# Side-chain changes in a minibinder against a nucleotidyl transferase domain protein

The target is a polymerase nucleotidyl transferase domain-containing protein from Coriobacteriia.

Target sequence: MCYTVEEIRDRVNNAVAVYNASSDSDARISSVSLFGSYAEGRARDDSDVDLLVTFSSSTVSFFTLARALEAMEQGLGVSVDLVQDPLPEGALLVIGKKVPLYEAA

Starting minibinder sequence: MEEEERLLFLLKEFIIITRIYNYLKENGSATDEVFEEFKRVFRVAVKQLSRYDPKEVIILFKEALNQ

Structure prediction before any mutation:
């Protein structure tokens, strides 16, 4: 069965808390938004959870992105497509509707 | 940071990560867990780089190799 948006929000917030607790200040996640099929209400059982993420730094290493991805996949128990915002100009990926899940205080 | 500078930074990192991976593989000096982490890193890297214009990726990849 598919997650609800509120189930995704709860799991993402917990995953962010765990990830940020073990991260340097410049590698911390500052925001997470849901997009794609879950945000648009068209998710299926095999749908990835699509997350748009910002970090404290505008450029982070691939190891940082991989650790963030692992945290989200462990928290959600399903495949995650983690996209760093902002996208490069001219990117083919269409974000569409965004649902805010987490914002740092 | 300009998009071009960000892409060049990512490509330089990709080259370094690839060199480290090849060294570890050739010398047998890392655990299966370490190799699984690198596989995840490569998956993330391919996805991130695929969002850039392929022509720019090729041009800047050549530049990164020359530094």
């Amino acid at each position: 069965m598919c997650y609800t948006v509120e189930e995704i929000r709860d799991r993402v917030n917990n995953a962010v808390a765990v990830y940020n607790a073990s991260s340097d200040s410049d590698a911390r996640i500052s925001s997470v938004s849901l997009f794609g099929s879950y945000a648009e209400g068209r998710a299926r059982d095999d749908s990835d959870v699509d997350l748009l993420v910002t970090f404290s730094s505008s450029t982070v290493s691939f190891f940082t992105l991989a650790r963030a991805l692992e945290a989200m996949e462990q928290g959600l128990g399903v495949s995650v497509d983690l996209v760093q915002d902002p996208l490069p100009e001219g990117a083919l990926l269409v974000i569409g509707k965004k649902v805010p899940l987490y914002e740092a205080a | 940071m300009e998009e071009e500078e960000r892409l060049l930074f990512l490509l330089k990192e990709f080259i370094i990560i690839t060199r480290i991976y090849n060294y570890l593989k050739e010398n047998g000096s890392a655990t299966d867990e370490v190799f699984e982490e690198f596989k995840r890193v490569f998956r993330v890297a391919v996805k991130q780089l695929s969002r850039y214009d392929p022509k720019e990726v090729i041009i800047l990849f050549k530049e990164a190799l020359n530094q």

Every structure and every effect on binding described here comes from computation, not experiment.

## Step 1: E3D

E3D shortens Glu3, in the binder's first helix, which rests against target Pro88 and Glu89 and hydrogen-bonds to the Glu89 backbone. It seems from the prediction that the variant binds about as strongly as the starting design, which remains the incumbent. Asp3 stops packing against Glu89 but keeps the Pro88 contact, the hydrogen bond and the nearby like charge. The extra methylene apparently matters little.

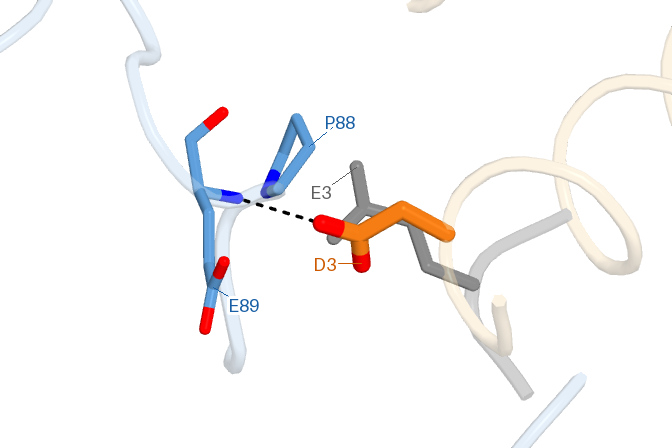
E3D beside target Pro88 and Glu89, with the old side chain gray, the new one orange and target residues blue. Dashes in these pictures mark polar contacts in a single prediction; the text goes by what most predictions agree on, which may be fewer bonds.

## Step 2: Y52F

Y52F removes the hydroxyl from Tyr52, a binder loop residue lying against target Pro88. The predicted binding outlook is likely neutral, and the incumbent stays. Phe52 meets the same proline, which suggests that the ring supplies this contact.

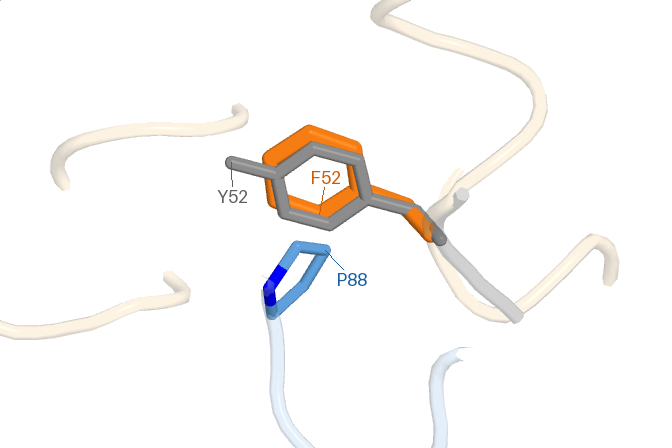
Y52F with target Pro88.

## Step 3: Q48M

Gln48, in the binder's second helix, touches target Phe62 and Leu65 and hydrogen-bonds to Gln84. With Q48M, binding drops, per the model, so glutamine stays. Met48 reaches Phe62 and Gln84 but gives up Leu65 and the hydrogen bond. A thioether cannot donate a hydrogen bond as an amide can, which may explain the loss, although neighbouring contacts shift too.

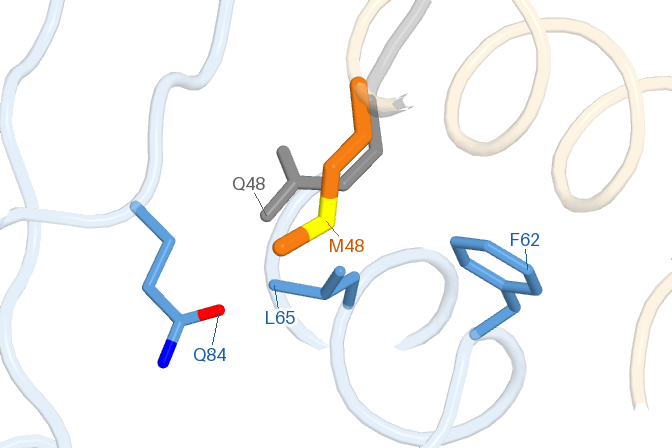
Q48M among target Phe62, Leu65 and Gln84.

## Step 4: E3I

E3I puts a branched hydrophobe in place of the binder glutamate that contacts target Pro88 and Glu89. The modelled variant seems to bind less strongly than the incumbent and is set aside. Ile3 lies against target Pro88 and Gly90, with no hydrogen bond to the Glu89 backbone. Several other contacts rearrange, but that bond may be worth more than relief from the like charge.

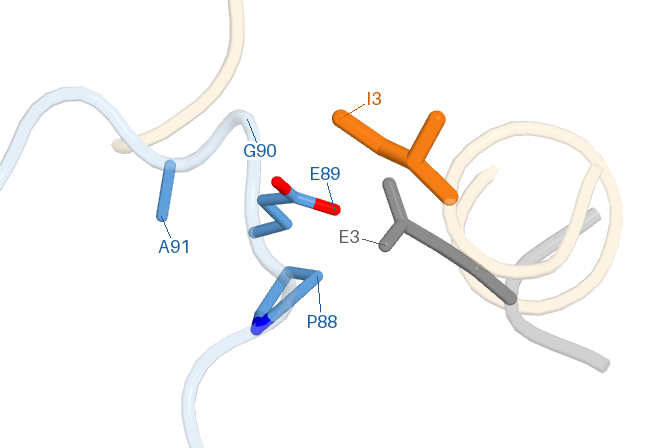
E3I alongside target Pro88, Glu89, Gly90 and Ala91.

## Step 5: E13V

Glu13, in the binder's first helix, sits against target Ser61 and Phe62 and hydrogen-bonds to the Phe62 backbone. For E13V the computed outlook is strongly negative, and the change is dropped. The binder can no longer be placed reliably, so there are no new contacts to interpret. Phe62 lies at the start of a target helix, where exposed backbone NH groups typically welcome a carboxylate. Valine probably leaves that need unmet.

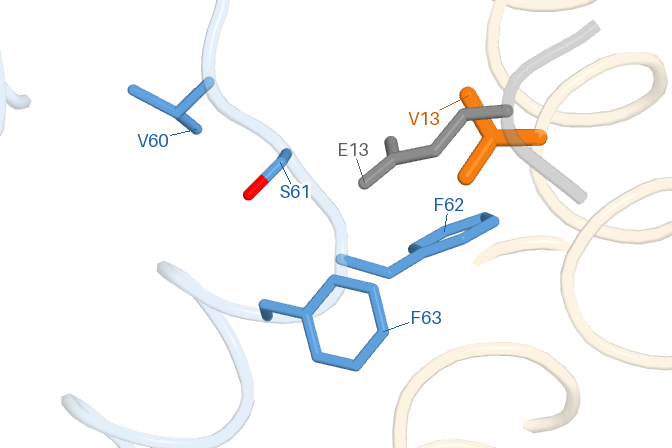
E13V with target Val60, Ser61, Phe62 and Phe63.

## Step 6: E13K

E13K keeps a long side chain but reverses the charge of the binder residue bonded to the target's Phe62 backbone. Predicted binding falls sharply, and Glu13 stays. Again the model settles on no trustworthy arrangement. Lysine's ammonium group cannot accept a hydrogen bond, so both substitutions point to a need for an acceptor, probably a negatively charged one.

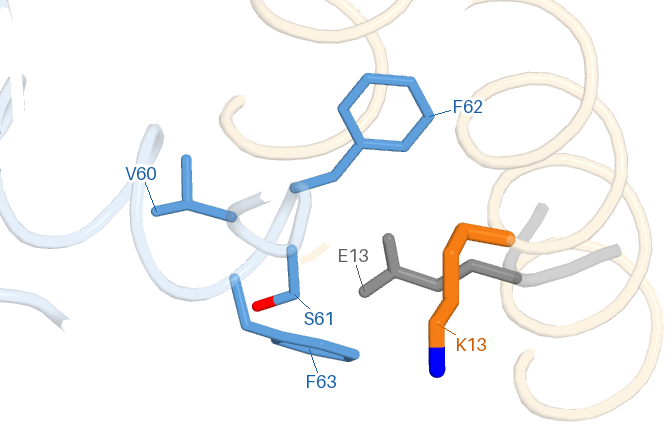
E13K with target Val60, Ser61, Phe62 and Phe63.

## Step 7: E3F

E3F places an aromatic ring where binder Glu3 meets target Pro88 and Glu89. In the model, this variant appears to bind more weakly than the incumbent, which stands. Phe3 touches only target Gly90. Both hydrophobic replacements lose the hydrogen bond that aspartate preserves, making that bond the likeliest reason an acid suits this position.

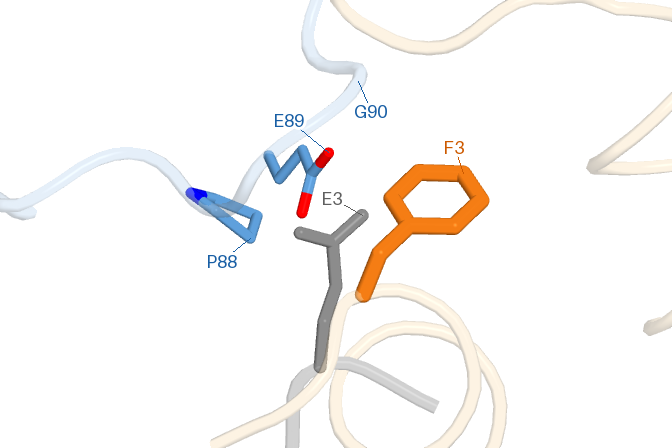
E3F near target Pro88, Glu89 and Gly90.

## Step 8: L10F

L10F enlarges Leu10, which reaches from the binder's first helix to target Phe62. The modelled outlook is likely negative, so the change is not kept. Phe10 still touches Phe62, while binder Leu49 loses its contact with that ring and binder Val44 gains one with target Leu69. A rigid, bulky side chain may disturb the packing around Phe62.

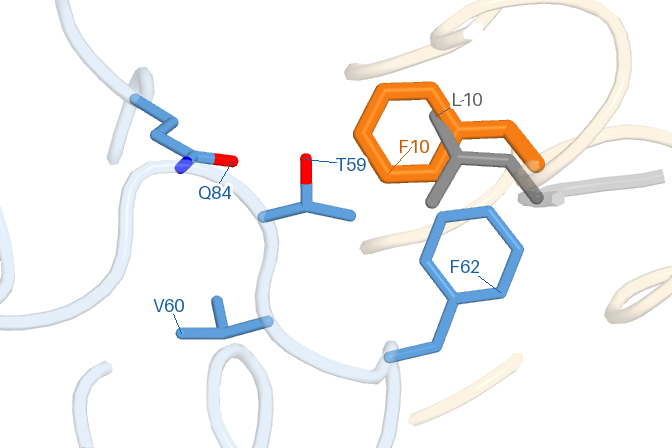
L10F among target Thr59, Val60, Phe62 and Gln84.

## Step 9: R51L

Arg51, at the end of the binder's second helix, forms a salt bridge with target Asp81 and touches Pro88. With R51L, binding rises substantially, per the model, and this variant becomes the incumbent.

Leu51 nestles against target Pro88 and Leu93, and its backbone hydrogen-bonds to that of target Leu92. Along the same helix, binder Glu37 and Val41 gain contacts with target Phe63 and Ala66 respectively, and binder Arg43 bonds to the backbone of target Val80. Binder Phe9 and Leu49 lose contacts. The nonpolar residues of this target loop probably suit leucine well enough to outweigh the salt bridge, and the whole helix may seat better as a result.

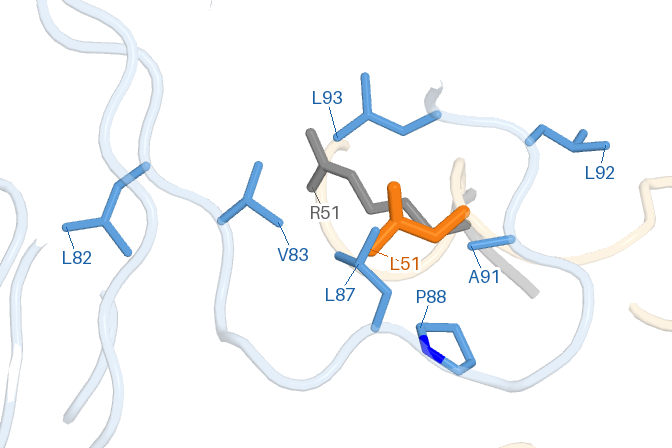
R51L with target Leu82, Val83, Leu87, Pro88, Ala91, Leu92 and Leu93.

## Step 10: V44T

In the new incumbent, Val44 of the second helix sits among target Phe62, Leu65, Ala66 and Leu69. V44T exchanges one methyl for a hydroxyl. The prediction suggests weaker binding than the incumbent's, so valine stays. Thr44 keeps the last three contacts and hydrogen-bonds to the Phe62 backbone instead of packing against that residue. The bond probably fails to repay the cost of burying a polar group in such a greasy patch.

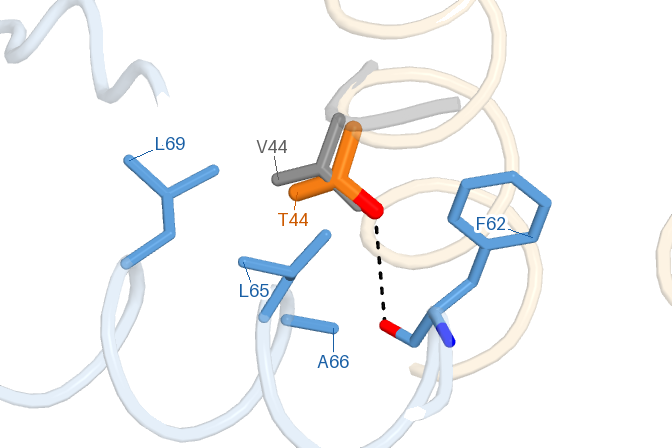
V44T among target Phe62, Leu65, Ala66 and Leu69.

## Step 11: A45M

A45M lengthens Ala45, which faces target Phe62 from the binder's second helix. The computed outlook is likely negative, and alanine is retained. Met45 finds no partner beyond Phe62, and binder Glu37 loses touch with target Phe63. There may be little room here for more than a methyl group.

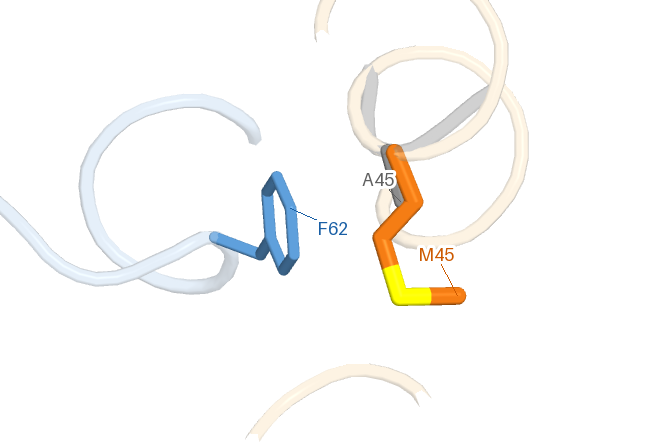
A45M beside target Phe62.

## Step 12: Y52F

Y52F again trims the binder ring that lies on target Pro88, now with Leu51 next door. Binding holds steady, per the model, and the incumbent keeps tyrosine. Phe52 preserves the proline contact, so the hydroxyl again looks dispensable. The backbone bond between binder Leu51 and target Leu92 disappears while binder Phe9 and Leu49 regain contacts, hinting that this bond alone does not explain the gain from R51L.

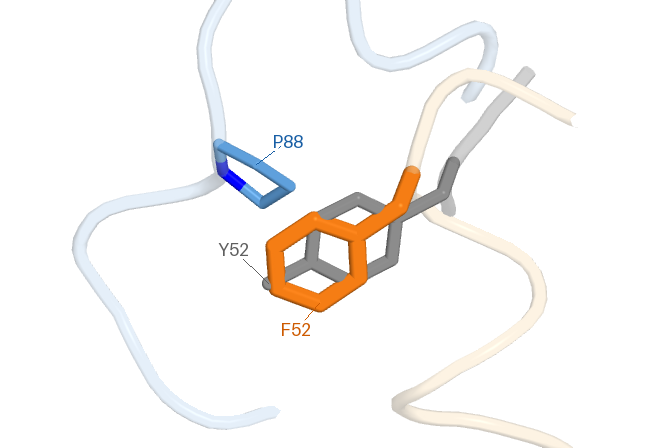
Y52F in the Leu51 design, with target Pro88.

## Step 13: Y52M

Y52M replaces the binder's ring at target Pro88 with a flexible chain. The variant seems, by computation, to bind far less strongly than the incumbent and is discarded. Met52 still touches Pro88, but binder Leu51 leaves that proline and picks up target Val83. Since phenylalanine is tolerated, the important feature is probably a flat aromatic face, which stacks well on proline and may help position Leu51.

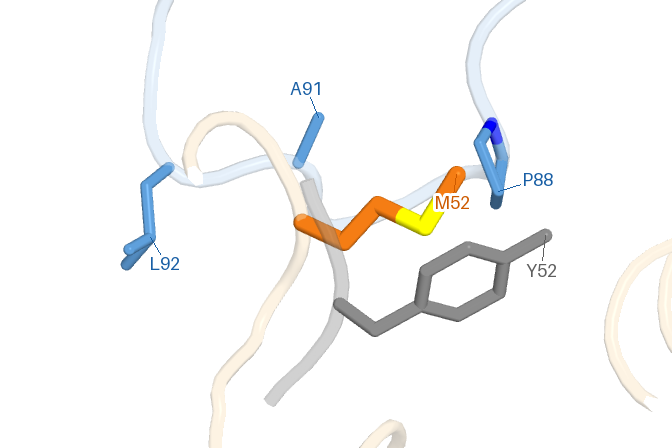
Y52M near target Pro88, Ala91 and Leu92.

## Step 14: V44F

V44F introduces a large ring where binder Val44 meets target Phe62, Leu65, Ala66 and Leu69. The predicted outlook is strongly negative, and the incumbent stands. Phe44 keeps all of these but Phe62. Nearby, binder Arg40 loses its packing and salt bridge with target Glu70, and binder Glu37 parts from target Phe63. The ring may wedge this stretch of helix away. Together with threonine, it suggests a site that wants something both small and nonpolar.

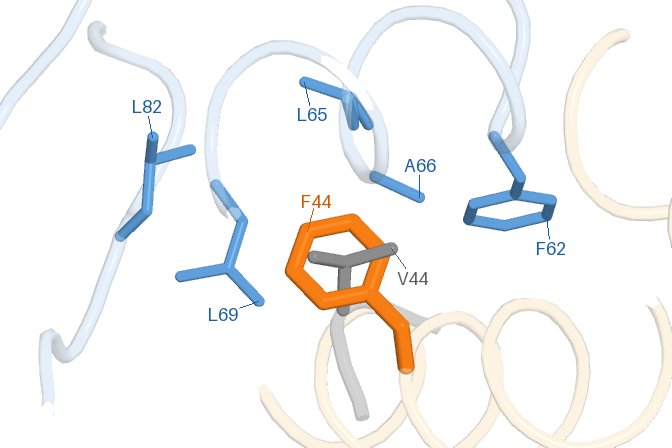
V44F among target Phe62, Leu65, Ala66, Leu69 and Leu82.

## Step 15: S50F

Ser50, in the binder's second helix, only grazes target Leu92. With S50F, modelled binding stays about level, and the change is not carried forward. Phe50 makes no consistent contact with the target, so its added hydrophobic surface presumably goes unused.

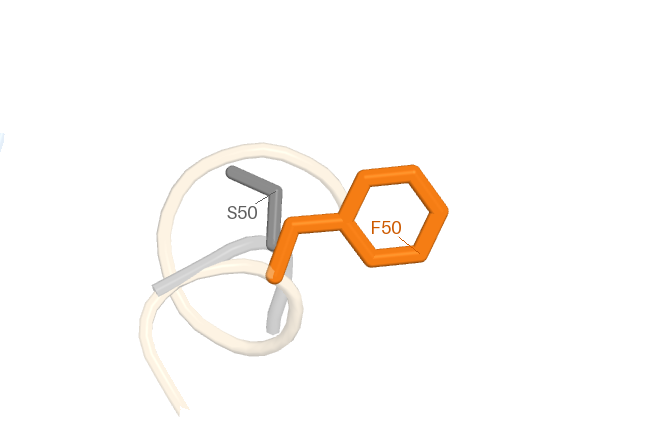
S50F, with no target residue close enough to be drawn.

## Step 16: L10M

L10M swaps the branched binder leucine against target Phe62 for an unbranched chain of similar volume. The prediction indicates stronger binding, and the variant becomes the incumbent, carrying Leu51 with it. Met10 keeps the Phe62 contact, and binder Gln48 now packs against target Gln84. Methionine may mould itself to the ring better than leucine or the rigid phenylalanine, though the contacts alone do not establish this.

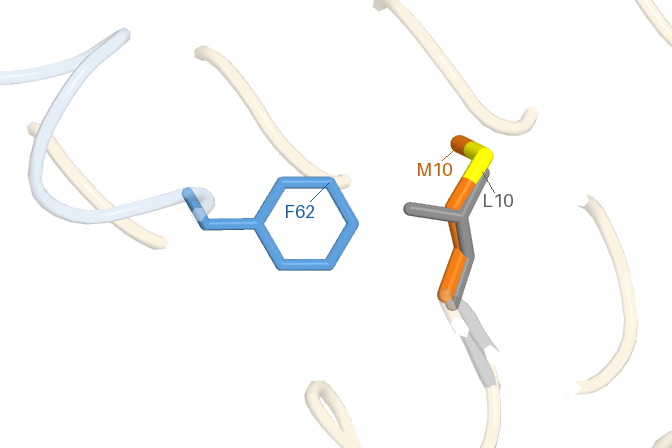
L10M beside target Phe62.

## Step 17: I17Y

I17Y alters Ile17, which spans target Phe62 and Phe63 from the binder's first helix. The computed binding outlook is likely negative, so isoleucine stays. Tyr17 touches the same two rings, leaving the decline unexplained by the contacts. Its bulk or its hydroxyl may fit less comfortably.

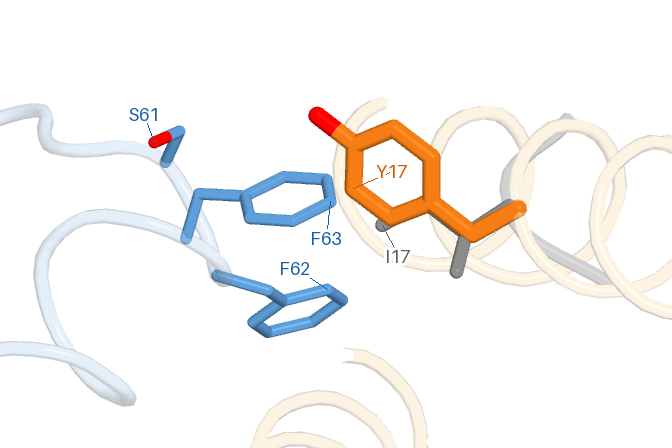
I17Y with target Ser61, Phe62 and Phe63.

## Step 18: F14D

Phe14, also in the binder's first helix, makes only glancing contact with target Phe62. With F14D, binding drops steeply, per the model, and the change is rejected. Asp14 is just as peripheral, but binder Glu37 and Gln48 lose their packing against target Phe63 and Gln84 respectively. The effect is plausibly indirect: Phe14 may support the binder's own helical packing, a job poorly suited to a charged residue with low helix propensity.

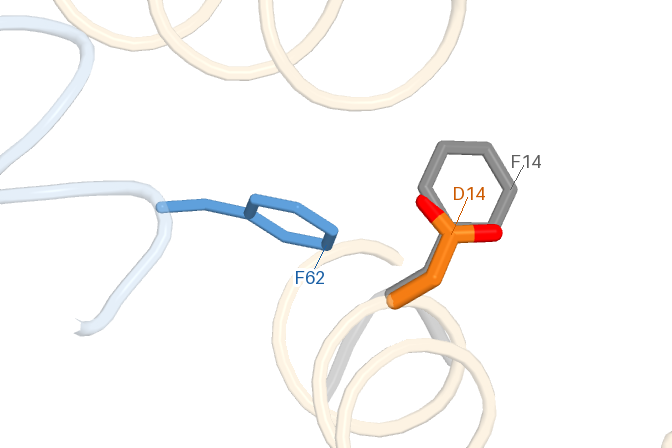
F14D near target Phe62.

## The final design and what the target wants

The best design combines R51L and L10M and is predicted to bind far better than the start, with a confidently modelled interface.

Final sequence: MEEEERLLFMLKEFIIITRIYNYLKENGSATDEVFEEFKRVFRVAVKQLSLYDPKEVIILFKEALNQ

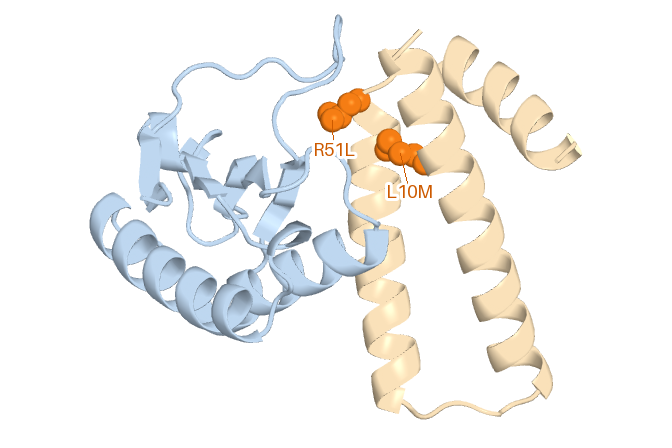
The whole final complex, with the target pale blue, the binder pale orange and the changed side chains, Met10 and Leu51, as orange spheres.

The predictions favor a close-fitting, mostly nonpolar surface around target Phe62 and its helix. On the binder that means flexible methionine at 10, isoleucine at 17, compact valine at 44 and alanine at 45, with the untested Val41 alongside. At the target loop running from Pro88 to Leu93, they favor leucine at binder position 51 and an aromatic ring at 52.

Polar groups are favored where they meet particular partners: above all binder Glu13 at the target's Phe62 backbone, then binder Gln48 at target Gln84, and an acid at binder position 3, although its hydrogen bond is absent from the final model. Binder Arg40, Arg43 and Lys47 form salt bridges with target Glu70, Glu73 and Asp81, but no step tests their worth.

The predictions argue against aromatic bulk at binder positions 10, 17 and 44, a long side chain at 45, a hydroxyl at 44, and losing the carboxylate at 13 or the ring at 52. They also favor keeping binder Phe14 rather than an acid there, even though it scarcely reaches the target.